# A minibinder for a Bacteroidota GNAT protein

A glutamate on a helix of the target, an acetyltransferase (GNAT) domain-containing protein from Bacteroidota, lay across several β-strands of the starting binder. The rest of this 94-residue minibinder's sheet reached along that helix and over to a leucine on another.

Target sequence: MEIISLIDRPELMQPAIQYFWKCWGSASNFKFYEDCILYSVQDKSRLPMFYVLLHEERIVGSYALLTNDIISRQDLMPWLACLYVNEEHRGQGIASQLLQHGLAEANRLGYQQLHLSTDLENFYERKGWLYLTDGYNVMGEAIKIYTCKTAQSSSKSS

Starting binder: PEREYKTYIFLTTENRITPVIVEVPLSELKEEAKKLAKEYGAERVTVTVQLDEESYISLVLKVDEDGELILKKAYLDSDKDYEGLKRKLEEIFR

Structure prediction before any mutation:
Amino acid sequence: MEIISLIDRPELMQPAIQYFWKCWGSASNFKFYEDCILYSVQDKSRLPMFYVLLHEERIVGSYALLTNDIISRQDLMPWLACLYVNEEHRGQGIASQLLQHGLAEANRLGYQQLHLSTDLENFYERKGWLYLTDGYNVMGEAIKIYTCKTAQSSSKSS
Amino acid sequence: PEREYKTYIFLTTENRITPVIVEVPLSELKEEAKKLAKEYGAERVTVTVQLDEESYISLVLKVDEDGELILKKAYLDSDKDYEGLKRKLEEIFR
């Protein structure tokens, strides 16, 4: 399995747009995902960045690094968003691998903290993320914001 | 008139990739890609042709010193049998 930045493989762009849209979108918002992702490939040295996990030439997981995640706390940057693993590949530590890849990439880009928002309980705490505060999505619903330092210890935990 | 295909042309320069969307017949696609490669000074071009809502053919092209497009690889992403059209596109860019 290989984690691929879309900027390195533009031929994966359209399969990736479909994948993100199918995971998160609705019948009415394909253009939002197409536009957001299509124009993400402009510069390797800055956000946004979109990543897919390939297995046997098929996309089986994904995440994004964004400047903002359409969450009320627009003062926080960057964000890890759109984390997904296909059901048949879950329970294999893949989500943790994608999170660690995201932290390493945010660090490479010069950020000391990485944020995410979720309605999940206890999932990100077990992966070393810290609850920061509540925020609100565009629908006005409360959501939890977590943070993690991007600097990684060389004595890794697996 | 020939069928037009929504096509995404990704123009790779040293540190940038610029997407351009066109709708042209397959017979015009090579010349459109060459024109854009010259306009943007691209060193590589990826041409992704949309066949239907979930089907795409992508052609990975290198730009040589003369501005000619050299086909490196073609990908078909579809649950349908578009191999004949993939071969046609490979011939257009050879």

All structures and outcomes here were computed by a structure prediction model, and none was measured. Each step was built on and compared with the template, meaning the best design so far.

## Step 1. Position 58

Tyrosine in place of the binder's Ser58 gave a large predicted loss and was dropped. The serine, on strand 4, had rested against target Glu11. With tyrosine, the model could not place the binder reliably, so there were no new contacts to read. The ring may have been too bulky for the space between sheet and helix.

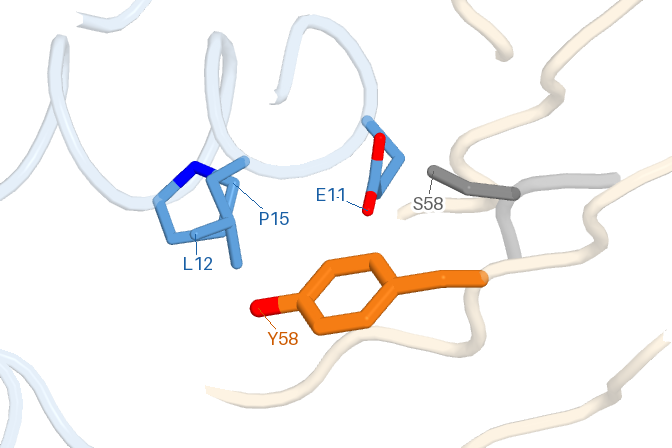
Tyrosine (orange) in place of Ser58 (gray), with target Glu11, Leu12 and Pro15 (blue). Here and below, any dashes link polar atoms that lie close in one sampled model; some don't hold up in repeat predictions, and the text doesn't count them.

## Step 2. Positions 8 and 17

Leucine in place of Tyr8 and tyrosine in place of Ile17 together caused a large predicted loss, and neither was kept. On strand 1, binder Tyr8 had lain against target Gln14 and Leu38 and hydrogen-bonded to Glu34. On strand 2, Ile17 had met target Ile7 and Val41. The mutant had no dependable docking arrangement. Removing a hydrogen-bonding hydroxyl, crowding a hydrophobic patch, or both could have been responsible.

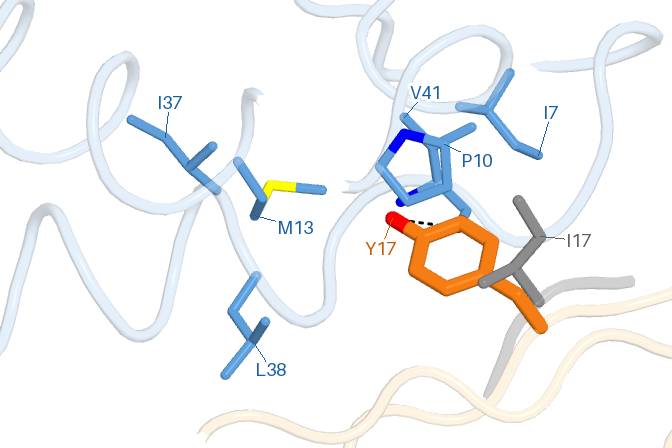
Tyrosine in place of Ile17, with target Ile7, Pro10, Met13, Ile37, Leu38 and Val41.

## Step 3. Positions 17 and 56

Valine in place of Ile17, with tryptophan in place of Tyr56, produced a predicted gain, and both entered the template. Binder Val17 kept the contacts with target Ile7 and Val41, added Pro10, and formed a backbone-to-backbone hydrogen bond with Val41. On strand 4, Trp56 covered target Gln14, as the tyrosine had, and also reached Gln18. Elsewhere, binder Tyr75 gained a hydrogen bond to target Arg9, while binder Asp77 drew back from target Pro15.

The shorter valine may have let its strand approach more closely, and the broader indole may have covered more of the helix. Their contributions could not be separated.

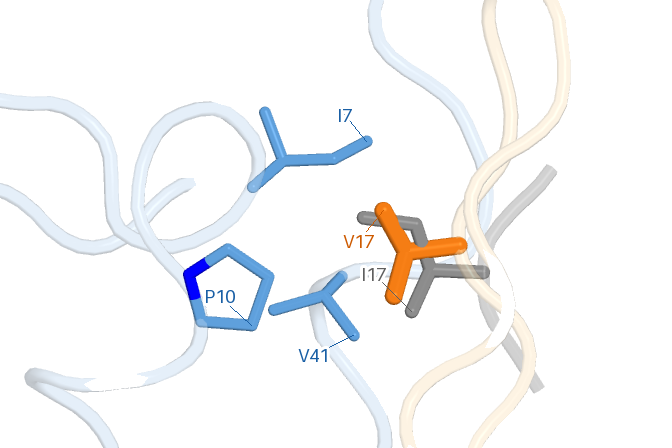
Valine in place of Ile17, with target Ile7, Pro10 and Val41.

## Step 4. Position 58

With glutamate in place of Ser58, the predicted loss was large, and serine stayed. The template had held this binder residue against target Glu11, but the mutant yielded no trustworthy complex. Repulsion between the glutamates was plausible. Since uncharged tyrosine had also fared badly, however, lack of room was the simpler inference for both.

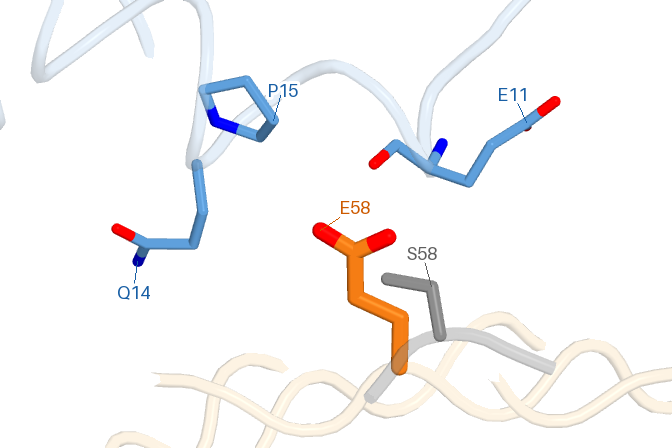
Glutamate in place of Ser58, with target Glu11, Gln14 and Pro15.

## Step 5. Position 54

Glutamine in place of Glu54 left the prediction essentially unchanged and was not kept. In the template, this binder loop residue only grazed target Gln18 and Lys22, and glutamine made no consistent contact. The negative charge apparently contributed little at that margin.

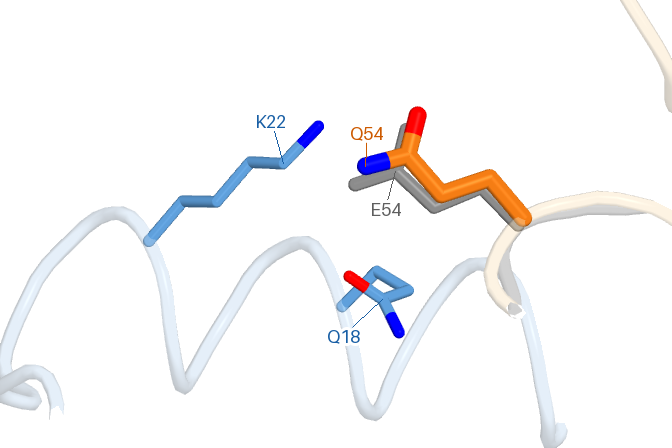
Glutamine in place of Glu54, with target Gln18 and Lys22.

## Step 6. Position 15

Glutamate in place of Asn15 brought neither a predicted gain nor a loss, so the template stood. Asn15, in a binder loop, had shared a backbone-to-backbone hydrogen bond with target Lys44. Glutamate merely brushed target Ile7, Gln42, Asp43 and Lys44, while binder Pro19 picked up a contact with target Gln42. These changes may have offset each other.

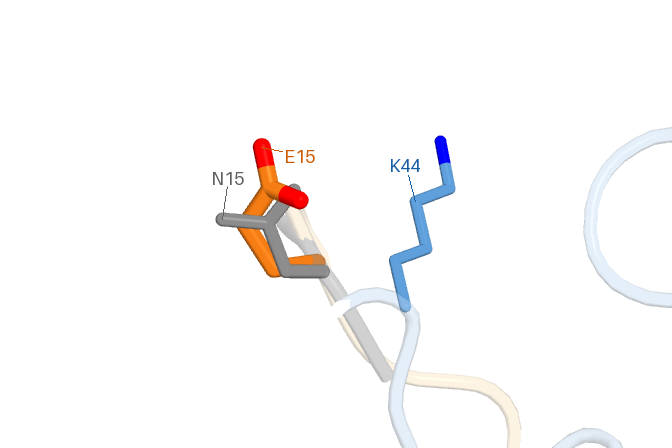
Glutamate in place of Asn15, with target Lys44.

## Step 7. Position 53

Aspartate in place of Glu53 was predicted to be neutral and was set aside. Either acid in this binder loop made only glancing contact with target Gln18, so length probably mattered little. The backbone hydrogen bond between binder Val17 and target Val41 disappeared without evident cost.

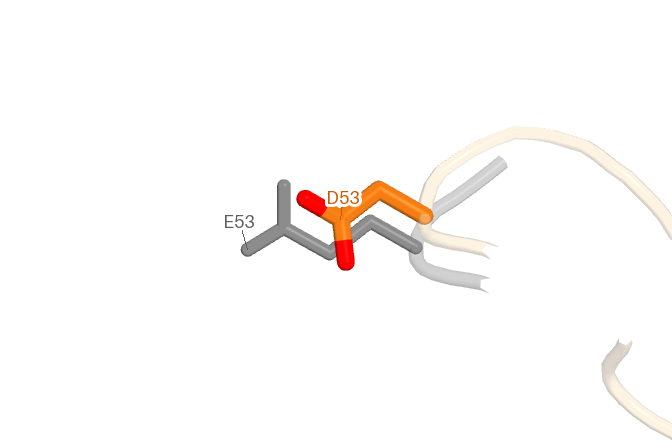
Aspartate in place of Glu53, with no target residue close enough to draw.

## Step 8. Position 11

For valine in place of the binder's Leu11, the prediction held level, and leucine remained. Although strand 1 was part of the interface, neither side chain kept in touch with the target. The sheet seemed to tolerate the smaller hydrophobic residue.

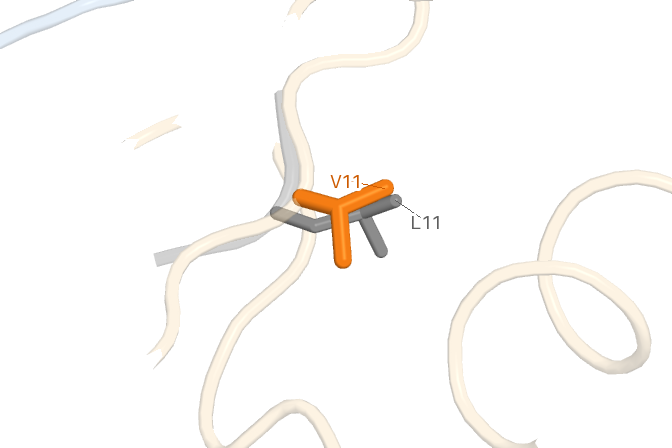
Valine in place of Leu11, with no target residue in range.

## Step 9. Positions 26 and 85

Phenylalanine in place of Leu26 and tyrosine in place of Leu85 made no appreciable predicted difference, and neither was carried forward. These positions, on the binder's first and second helices, had no lasting target contact before or after. Binder Lys6 came near the like-charged target Lys31, with no apparent penalty.

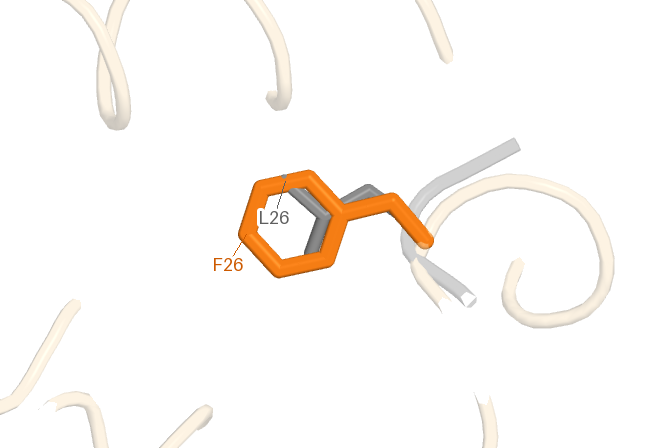
Phenylalanine in place of Leu26, with no target residue near enough to show.

## Step 10. Position 77

Phenylalanine in place of Asp77 delivered a large predicted gain and joined the template. The aspartate, on binder strand 5, had scarcely reached target Pro15. The ring settled against target Glu11, Leu12 and Pro15. In addition, binder Thr48 met target Gln14, and binder Ser58 hydrogen-bonded to the backbone of target Glu11.

Leucine, proline and the methylene groups of glutamate offer a largely nonpolar surface. That surface probably suited an aromatic ring much better than a carboxylate, which is costly to strip of water.

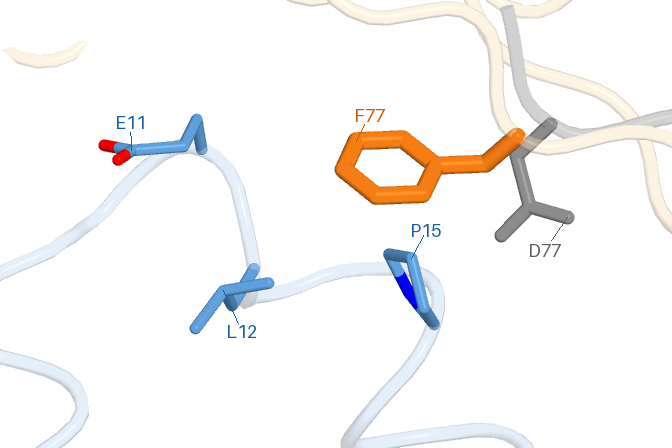
Phenylalanine in place of Asp77, with target Glu11, Leu12 and Pro15.

## Step 11. Position 46

Valine in place of Thr46 came out even with the template in the prediction and was not adopted. Both residues, on binder strand 3, sat against target Pro10 and Glu11. Valine has nearly the shape of threonine but lacks its hydroxyl, which suggested that the hydroxyl was dispensable.

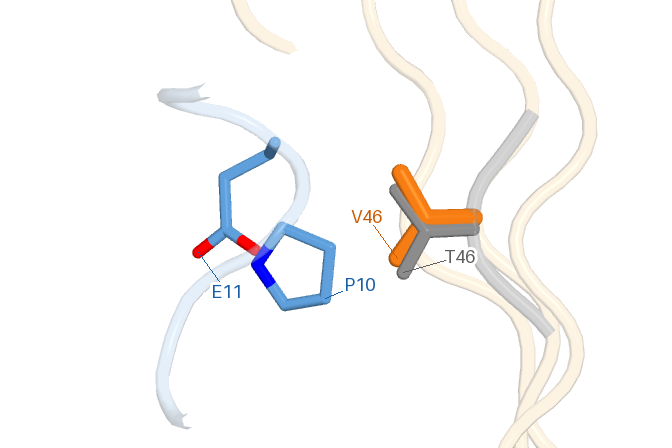
Valine in place of Thr46, with target Pro10 and Glu11.

## Step 12. Position 16

Lysine in place of Arg16 yielded no real predicted change, leaving the template as it was. On binder strand 2, lysine leaned on target Gln42 just as arginine had. The two long, positive side chains appeared interchangeable.

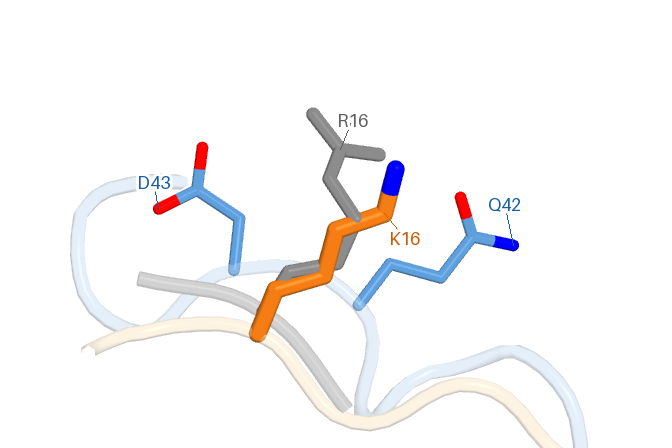
Lysine in place of Arg16, with target Gln42 and Asp43.

## Step 13. Position 44

With lysine in place of the binder's Arg44, the prediction stayed flat, and arginine was retained. From strand 3, arginine had skimmed target Asp8, and lysine skimmed Asp8 and Pro10. The mutation preserved the charge at a loose contact, which likely explained the tolerance.

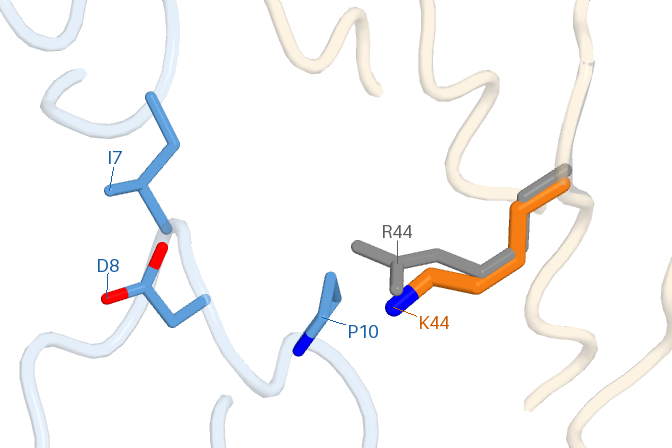
Lysine in place of Arg44, with target Ile7, Asp8 and Pro10.

## Step 14. Position 46

Methionine in place of Thr46 led to a large predicted loss and was discarded. Methionine still touched target Pro10 and Glu11, but binder Phe10, Arg16 and Val17 lost their contacts with target Pro10, Gln42 and Ile7, respectively. Since valine had been tolerated, length was a likelier cause than the missing hydroxyl. The longer side chain may have propped the neighbouring strands away from the target.

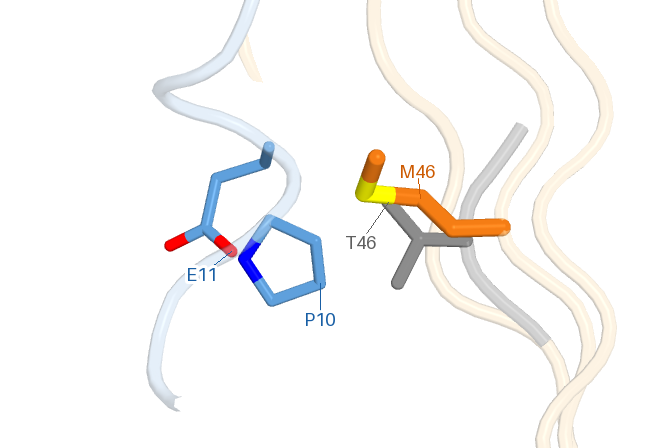
Methionine in place of Thr46, with target Pro10 and Glu11.

## Step 15. Position 16

Glycine in place of Arg16 gave a predicted gain and was kept. Arginine had rested on target Gln42, whereas glycine only lightly touched Val41 and Gln42. Hydrogen bonds involving backbone atoms appeared between binder Glu14 and target Lys44, and between binder Glu53 and target Gln18. Binder Thr48 lost its contact with target Gln14.

Glycine's own contacts did not explain the gain. Its flexibility or small size, which lysine had not offered, may have let the adjoining loop settle against the target.

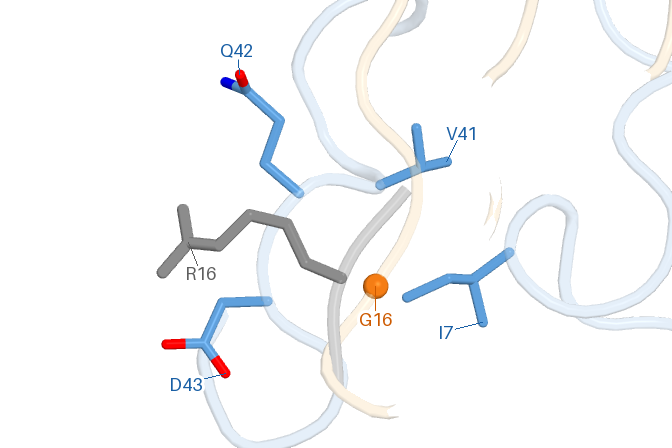
Glycine in place of Arg16, with target Ile7, Val41, Gln42 and Asp43.

## The best design and what the target favored

The best design came from step 15 and carried Gly16, Val17, Trp56 and Phe77, for a large predicted gain over the start.

Final binder: PEREYKTYIFLTTENGVTPVIVEVPLSELKEEAKKLAKEYGAERVTVTVQLDEESWISLVLKVDEDGELILKKAYLFSDKDYEGLKRKLEEIFR

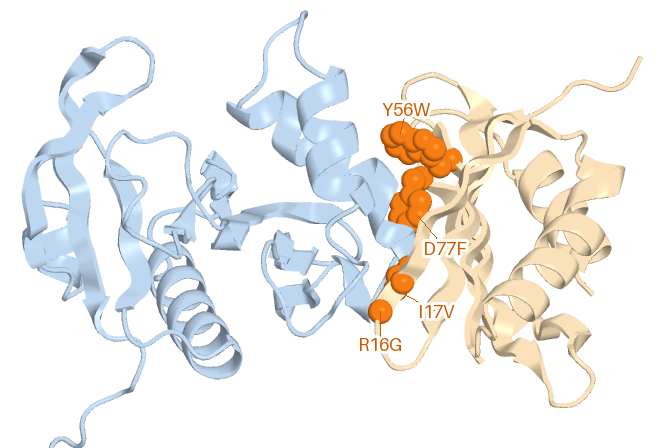
The final complex, with the target pale blue, the binder pale orange and the side chains that differ from the start as orange spheres.

The predictions favored a close-fitting sheet with aromatic residues spread over the target's helices. The clearest single improvement was a nonpolar ring at binder position 77, against target Glu11, Leu12 and Pro15. Binder Val17, at target Ile7, Pro10 and Val41, and binder Trp56, over target Gln14, Pro15 and Gln18, were favored as a pair. At position 16, glycine was preferred to a long, positive side chain. Binder Tyr8, Phe10 and Pro19 surrounded target Leu38, with Tyr8 also hydrogen-bonded to target Glu34, though none of them was varied alone.

Opposite target Glu11, the predictions favored small residues: serine at binder position 58, and threonine or valine at 46. They argued against longer or bulkier side chains there, and against combining leucine at 8 with tyrosine at 17. The mutations tried in the binder's loops and helices made little predicted difference.